Changes to a nanobody designed against a TrmB-family domain

The target was the transcription regulator TrmB N-terminal domain-containing protein from unclassified Candidatus Bathyarchaeota.

Target sequence: MLYVKRGSGFCMPLSKFEALVLMALAREGPLTITGIRRHTGISPSAVYTAVRGLRVKGLVVEEQEKEFPFRRFITATEKGLKVAGLLRDVEKLLQGG

Starting nanobody, numbered sequentially rather than by an antibody scheme: EVQLVESGGGLVQPGGSLRLSCAASGFTFSYAAMSWVRQAPGKGLEWVSYINWFDGTINYADSVKGRFTISRDNSKNTLYLQMNSLRAEDTASYYCARGRRSYYILLVWGQGTLVTVSS

Predicted complex (target, then binder):
Amino acid sequence: MLYVKRGSGFCMPLSKFEALVLMALAREGPLTITGIRRHTGISPSAVYTAVRGLRVKGLVVEEQEKEFPFRRFITATEKGLKVAGLLRDVEKLLQGG
Amino acid sequence: EVQLVESGGGLVQPGGSLRLSCAASGFTFSYAAMSWVRQAPGKGLEWVSYINWFDGTINYADSVKGRFTISRDNSKNTLYLQMNSLRAEDTASYYCARGRRSYYILLVWGQGTLVTVSS
């Protein structure tokens, strides 16, 4: 995806897998790693890498349940939800309408 | 602080209609999935309807399909439930909530608004 060429140049804001994971979290709400794999269909290592990248960008957090079985959930931040909404809108425009 | 304030309840005759509203604040409403739930006197919570912000998916409990319509107005941070063809069994306190059915514990819900369907 190309951005405006003014300023520091062009870059992809998210990888393909980061976008897929973020959009799954926006649609479904919090998910475990297994849930993310189920909804995205990508490999475990790709999910792990994408989640790490999203976390570095402030788009997701990991939260642990306070009660048994203490599962770990990946949750989109407010910023992550906004980014997911923008990605959805881009997809709608590209699909035509 | 997240707040949800329901309104629009009241006494209505069978076959009548009511429109419930839920004013939301303290979070980005347009990026939230929202539900209506109800609790009849002496009974547990019953999920009524859900609307997804991301893909627009809407779901209803079988008991209200065809009679109730969920909608939202993101510019007013407001969730709505249009209830038509009301029946005595619809008598309940109605709550709006942030979240979806499958997560069981809704994050925030208010004091509710009472709907009484009675002759």
């Amino acid at each position: 995806m190309l951005y405006v060429k003014r300023g520091s140049g062009f870059c992809m804001p998210l990888s393909k897998f980061e976008a897929l994971v973020l959009m799954a979290l926006a649609r479904e709400g919090p998910l475990t790693i297994t849930g993310i794999r189920r909804h995205t269909g990508i490999s475990p290592s790709a999910v792990y890498t994408a989640v790490r990248g999203l976390r570095v960008k402030g788009l997701v957090v990991e939260e642990q349940e306070k009660e048994f079985p203490f599962r770990r959930f990946i949750t989109a931040t407010e910023k992550g939800l906004k980014v997911a909404g923008l990605l959805r809108d881009v997809e709608k425009l590209l699909q035509g309408g | 602080e997240v707040q949800l304030v329901e309104s629009g309840g009241g006494l209505v005759q069978p076959g009548g209609s009511l429109r419930l509203s839920c004013a939301a604040s303290g979070f980005t409403f347009s990026y939230a999935a929202m539900s209506w739930v109800r609790q009849a006197p002496g009974k547990g919570l019953e999920w009524v309807s859900y609307i997804n912000w991301f893909d627009g998916t809407i779901n209803y409990a079988d008991s209200v399909k065809g009679r109730f319509t969920i909608s939202r107005d993101n510019s007013k941070n407001t969730l709505y439930l249009q209830m038509n063809s009301l029946r005595a069994e619809d008598t309940a306190s109605y709550y709006c909530a942030r979240g979806r059915r499958s997560y069981y514990i809704l994050l925030v819900w208010g004091q509710g608004t009472l709907v009484t369907v009675s002759s």

All structures and outcomes here were computed rather than measured, with changes in binding reflecting how a prediction model judged each variant's interface.

The first candidate combined W53N in CDR2 with R100Y in CDR3, and predicted binding was greatly reduced. The binder's W53 had lain against the target's A26, L81, G85 and R88, with a hydrogen bond to the A26 backbone, while its R100 had formed a salt bridge to the target's E28. Asparagine lacks the broad ring and tyrosine lacks the charge, so either loss could have mattered. No reliable pose emerged, and the starting sequence remained the working design.

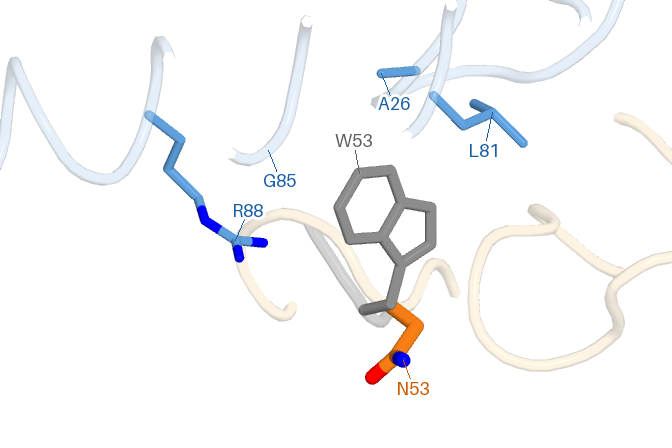
W53N beside the target's A26, L81, G85 and R88, with the old side chain in gray, the new one in orange and target residues in blue. Throughout, dashed lines are the polar contacts of just the one model drawn; the description keeps to bonds found in a majority of the models.

Y31S, F54V and Y103L together also underperformed badly in silico. In CDR1, the binder's Y31 had rested on the target's L81 and K82, and in CDR2 its F54 had nestled among the target's M23, A26, R27, A84 and R88. The binder's Y103, in CDR3, had no consistent partner. Shrinking the contacting rings probably removed too much nonpolar surface, though the model could not place this variant with confidence.

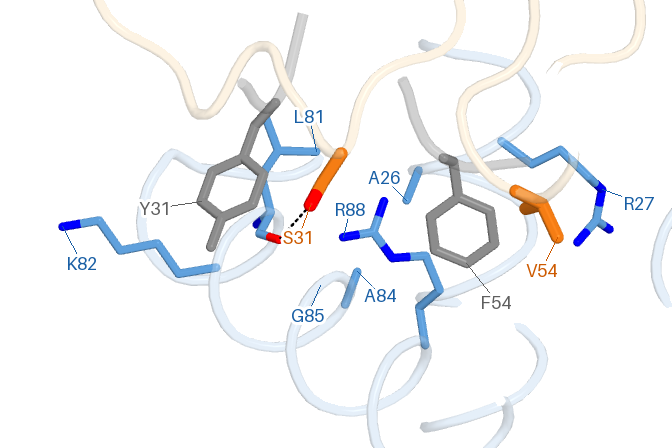
F54V and Y31S near the target's A26, R27, L81, K82, A84 and R88.

L107T, in CDR3, was predicted to be helpful. Neither leucine nor threonine made lasting contact with the target, but the binder's Y103 now settled against the target's L31. The smaller, more polar residue may have acted indirectly, by altering how the loop sat. L107T entered the working design.

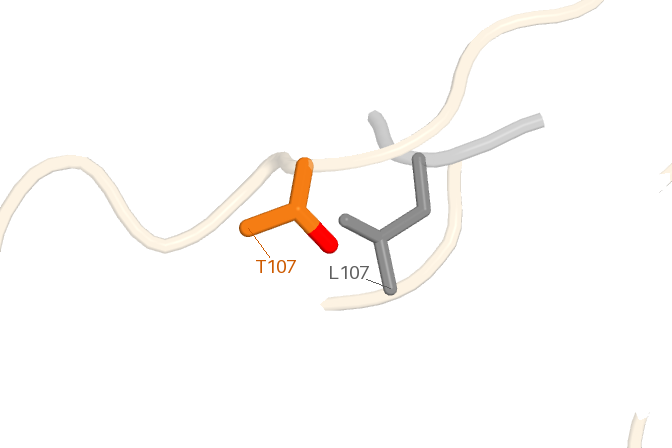
L107T, with no target residue close enough to be drawn.

With Y31L, A33H and Y103Q added, predicted affinity increased. Leucine at binder position 31 covered the target's L81 and K82 as tyrosine had. Nearby in CDR1, where alanine had made no regular contact, histidine reached the backbone of the target's A26 and R27 and formed hydrogen bonds. Glutamine at binder position 103 gave up the tyrosine's contacts with the target's L31, H39 and F73 and only grazed its R71, and the binder's W53 lost a backbone hydrogen bond to the target's R88. The histidine offered the most obvious explanation, but it was not tested alone. All three changes were kept.

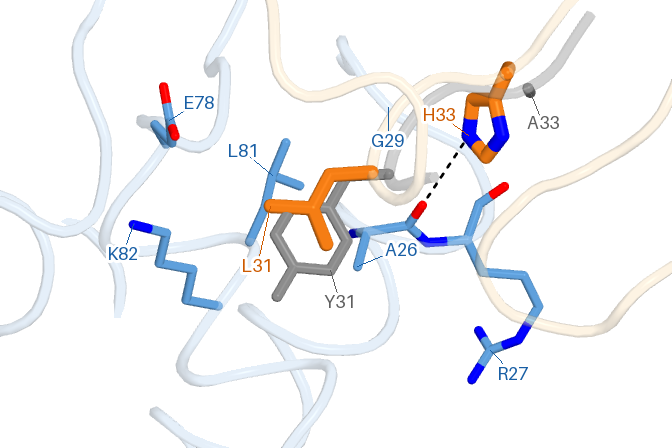
Y31L and A33H with the target's A26, R27, L81 and K82.

D55E, in CDR2, came out behind in the prediction. The aspartate had only brushed the target's R27 in the working design's model, whereas the longer glutamate lay against it and formed a salt bridge. The contacts therefore did not explain the loss, a reminder that an apparently good charge pair need not improve an interface. The aspartate stayed.

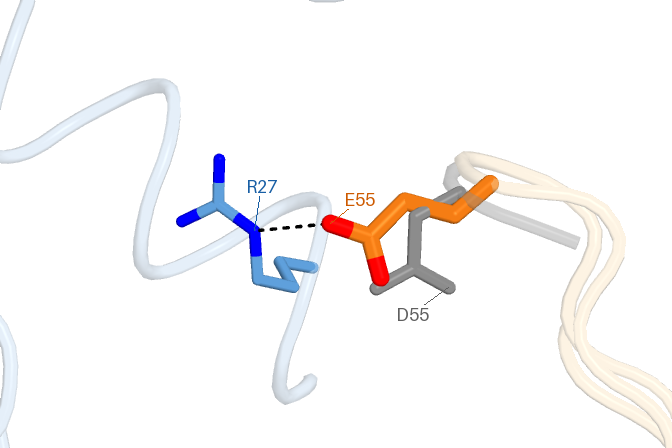
D55E beside the target's R27.

F54S on its own was predicted to be very harmful. Serine could not stand in for a ring that spanned the target's M23, A26 and A84 and the long side chains of its R27 and R88, and the model found no convincing arrangement of the complex. Since nothing else had changed, this pointed to the binder's F54 as an anchor.

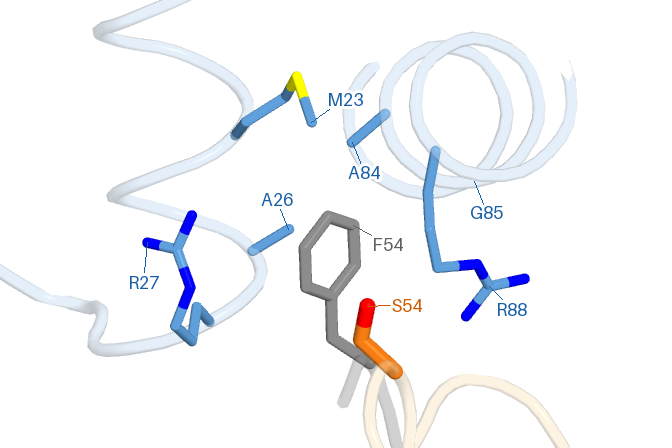
F54S laid onto the earlier design's pose, among the target's M23, A26, R27, A84, G85 and R88.

The pairing of Y50E in CDR2 with L106V in CDR3 outperformed the working design in silico. The binder's Y50 had made only glancing contact with the target's R27, and the glutamate held no persistent contact at all. Nor did either residue at binder position 106. An acidic group near that arginine might have been electrostatically favorable, but the contacts offered no explanation and neither change was isolated. Both were carried forward.

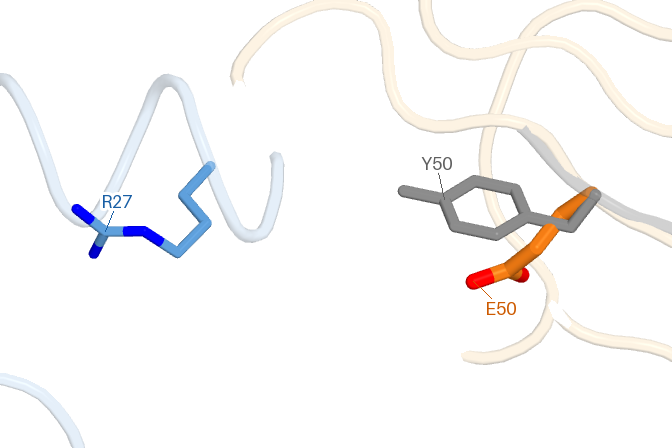
Y50E near the target's R27.

For the candidate carrying L31H, F54M and Q103A, predicted affinity decreased sharply. Histidine at binder position 31 still touched the target's K82 but left its L81, and methionine at binder position 54 kept most of the phenylalanine's partners but lost the target's A84. The binder's Q103, which by now hydrogen-bonded to the target's E28 backbone and lay along its G29 and P30, became an alanine that scarcely reached P30. The binder's W53 also traded packing on the target's A26 for packing on R88. These scattered losses probably added up, and the candidate was set aside.

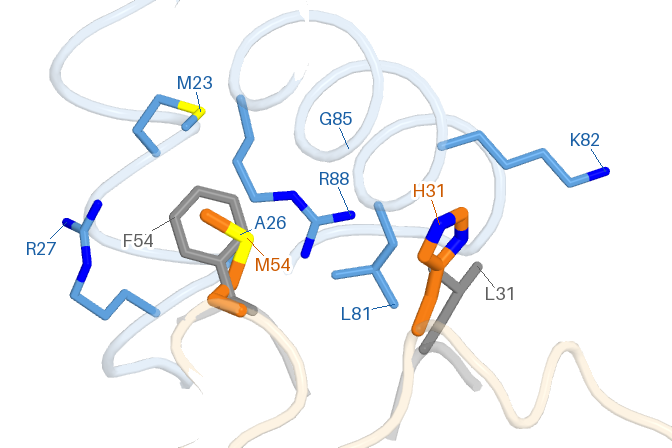
F54M and L31H with the target's M23, A26, R27, L81, K82 and R88.

Predicted binding was reduced by the combination of L31F, H33T and R100K. Phenylalanine at binder position 31 preserved the contacts with the target's L81 and K82, but threonine at 33 lost the histidine's hold on the target's A26 and R27. The binder's K100 maintained the salt bridge to the target's E28 without the arginine's packing or its bond to the backbone. The binder's D55 gained contact with the target's R27, and its Q103 a hydrogen bond to the target's P30 backbone, but these apparently did not compensate. The working design stood.

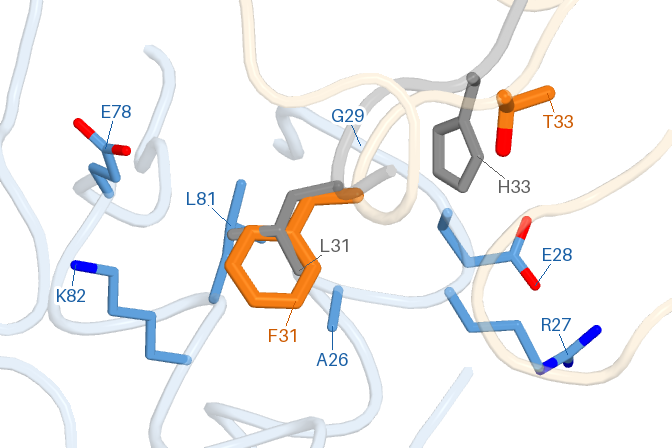
L31F and H33T near the target's A26, R27, E28, L81 and K82.

N52D with F54L, both in CDR2, came out far behind in the prediction. The binder's N52 had hydrogen-bonded to the backbone of the target's R27, and aspartate cannot donate such a bond as an amide can. Leucine at binder position 54 kept the nonpolar character but not the flat ring. Either could have been responsible, and there was no trustworthy pose to inspect.

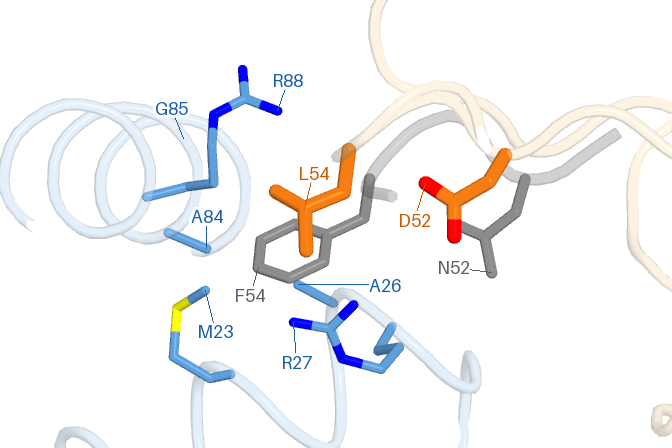
F54L and N52D beside the target's M23, A26, R27, A84 and R88.

A candidate with T28D, N52K and F54S was predicted to bind much more weakly, and its placement was uncertain. In CDR1, the binder's T28 had hydrogen-bonded to the target's E78, which an aspartate would be expected to repel, while lysine at binder position 52 would bring positive charge toward the target's R27. F54S had already caused a large drop alone, however, so little could be learned about the other two changes.

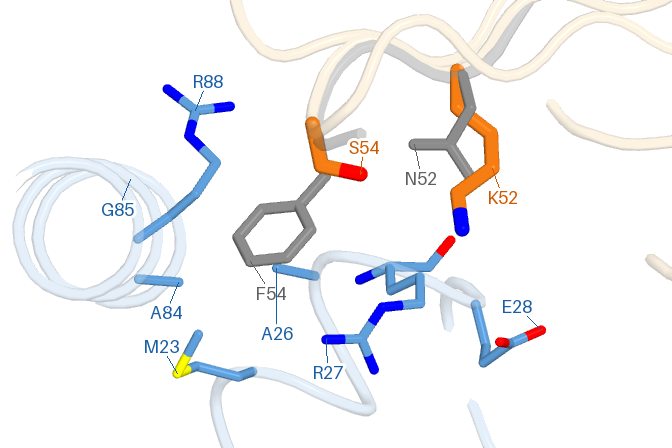
F54S and N52K laid onto the earlier design's pose, near the target's M23, A26, R27, E28, A84 and R88.

F29S, in CDR1, strongly underperformed in silico. The phenylalanine had no stable contact with the target, yet replacing it shifted the pose. The binder's S29 hydrogen-bonded to the target's E63 and touched T75, and the binder's S30 engaged the target's A76, T77 and E78. Meanwhile the binder's T28 lost the target's E78, and the binder's L31 left the target's L81 and K82. Phenylalanine at this position usually packs into the nanobody's core, so it probably held CDR1 in shape, and it was retained.

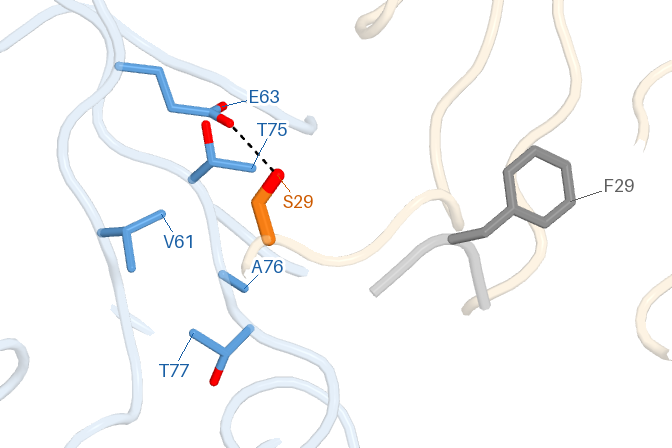
F29S with the old binder laid onto the new pose, beside the target's V61, E63, T75, A76 and T77.

T28R and F54Q together were predicted to be severely harmful. Arginine at binder position 28 could in principle have paired with the target's E78 in place of the threonine's hydrogen bond, but no dependable pose was obtained to show it. Glutamine put a polar amide where the binder's F54 had met the target's M23, A26 and A84, which seemed the likelier cause.

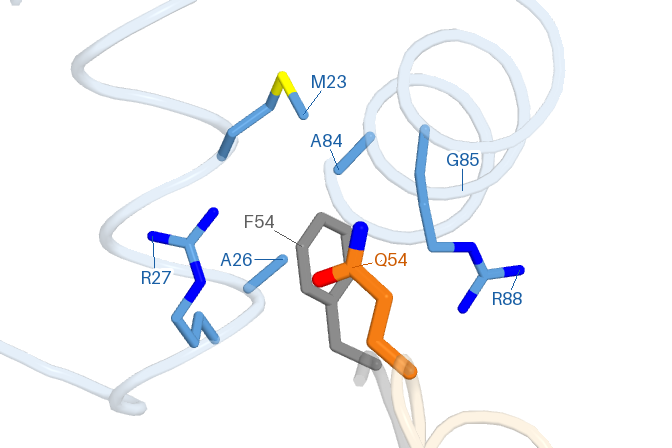
F54Q laid onto the earlier design's pose, among the target's M23, A26, R27, A84, G85 and R88.

When T28S, W53R and F54V were combined, predicted affinity fell steeply and the model settled on no clear binding mode. Serine kept the hydroxyl that the binder's T28 had offered the target's E78, but both CDR2 rings were gone. Arginine was presumably a poor substitute for tryptophan over the target's A26, L81 and G85, particularly with the target's positively charged R88 nearby.

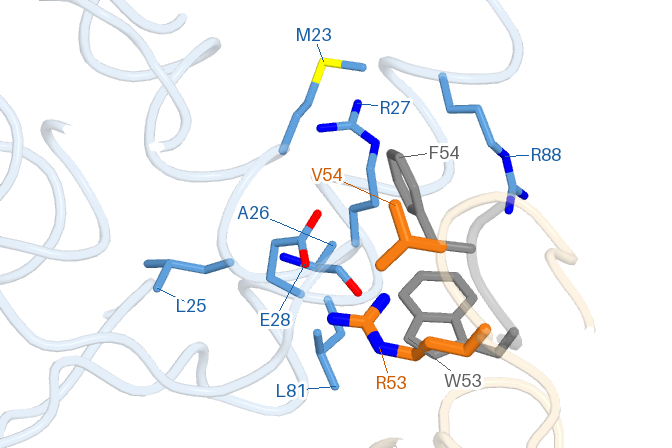
F54V and W53R laid onto the earlier design's pose, near the target's M23, A26, R27, L81 and R88.

The set of T28R, H33K and R100K came out well behind in the prediction, also without a credible pose. It left the binder's W53 and F54 intact but replaced residues that had hydrogen-bonded to the target's E78 and to the backbone from A26 to E28. This suggested that the rings were not sufficient without suitable polar neighbors, though no single change could be blamed.

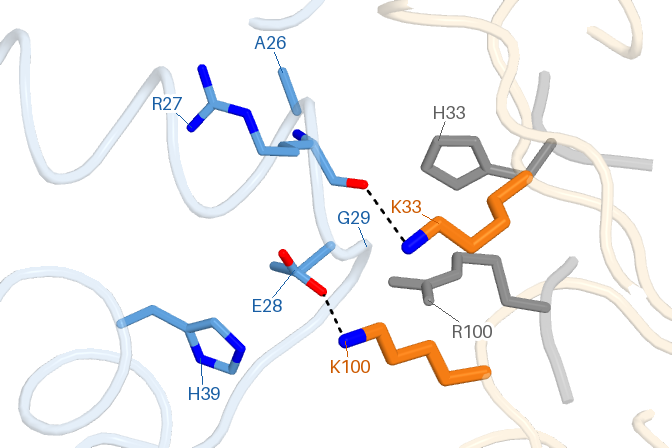
H33K and R100K near the target's A26, R27, E28, G29 and H39.

With F54W alone, predicted binding was markedly reduced. Tryptophan kept all of the phenylalanine's contacts, including the backbone hydrogen bond to the target's R88. The binder's W53 even gained packing on R88, and its T28 a backbone hydrogen bond to the target's E78. The contacts did not account for the loss. Taken with the smaller replacements, the result suggested that the site favored phenylalanine's particular size and shape.

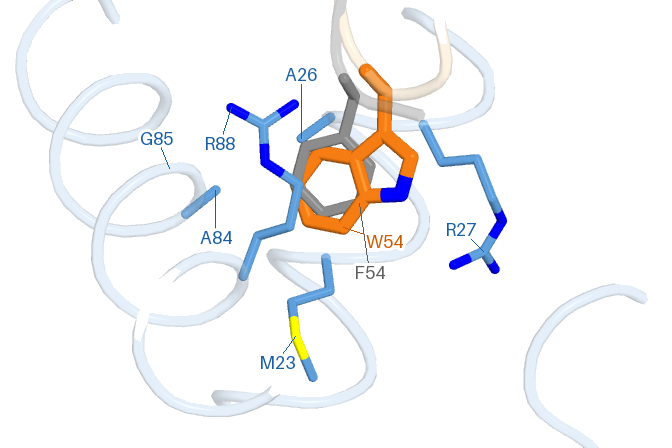
F54W among the target's M23, A26, R27, A84, G85 and R88.

R100V was predicted to be harmful and was not kept. The binder's arginine had engaged the target's E28 through a salt bridge, side-chain packing and a hydrogen bond to its backbone, and the short, uncharged valine did none of this. The drop was milder than for either single change at binder position 54, suggesting a supporting role for the arginine.

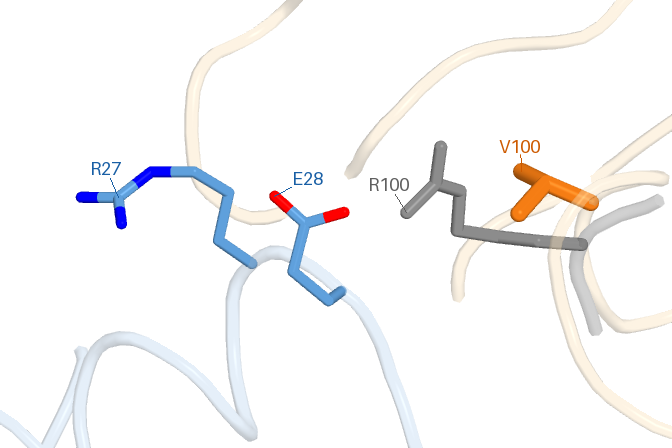
R100V beside the target's R27 and E28.

The best design overall carried Y31L, A33H, Y50E, Y103Q, L106V and L107T. It came out far ahead of the starting nanobody in the prediction, with a confidently modelled interface.

Its sequence: EVQLVESGGGLVQPGGSLRLSCAASGFTFSLAHMSWVRQAPGKGLEWVSEINWFDGTINYADSVKGRFTISRDNSKNTLYLQMNSLRAEDTASYYCARGRRSQYIVTVWGQGTLVTVSS

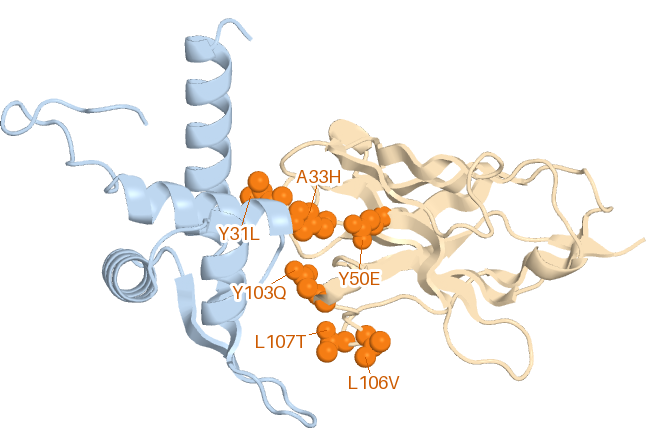
The whole final complex, with the target in pale blue, the binder in pale orange and the side chains that differ from the start as orange spheres.

For this target, the predictions favored a binder that set a pair of aromatic rings against its helices. Phenylalanine at binder position 54 fitted among the target's M23, A26, R27, A84 and R88, and tryptophan at 53 covered the target's A26, L81 and G85, although the latter was never changed alone. A nonpolar side chain such as leucine at binder position 31 extended the contact over the target's L81 and K82.

Around this core, the predictions favored polar groups that could reach the target's backbone from A26 to E28, supplied by the binder's H33, N52, R100 and Q103. The binder's R100 and D55 paired with the charges of the target's E28 and R27, respectively, and its T28 offered a hydroxyl to the target's E78. On this evidence, the things to avoid are replacing the binder's F54, even with a larger ring, shrinking its F29 to a polar residue, lengthening its D55 to glutamate and giving up its R100. Predicted gains also came from changes with little direct contact, at binder position 107 and at 50 and 106 together, so residues just outside the interface are worth exploring.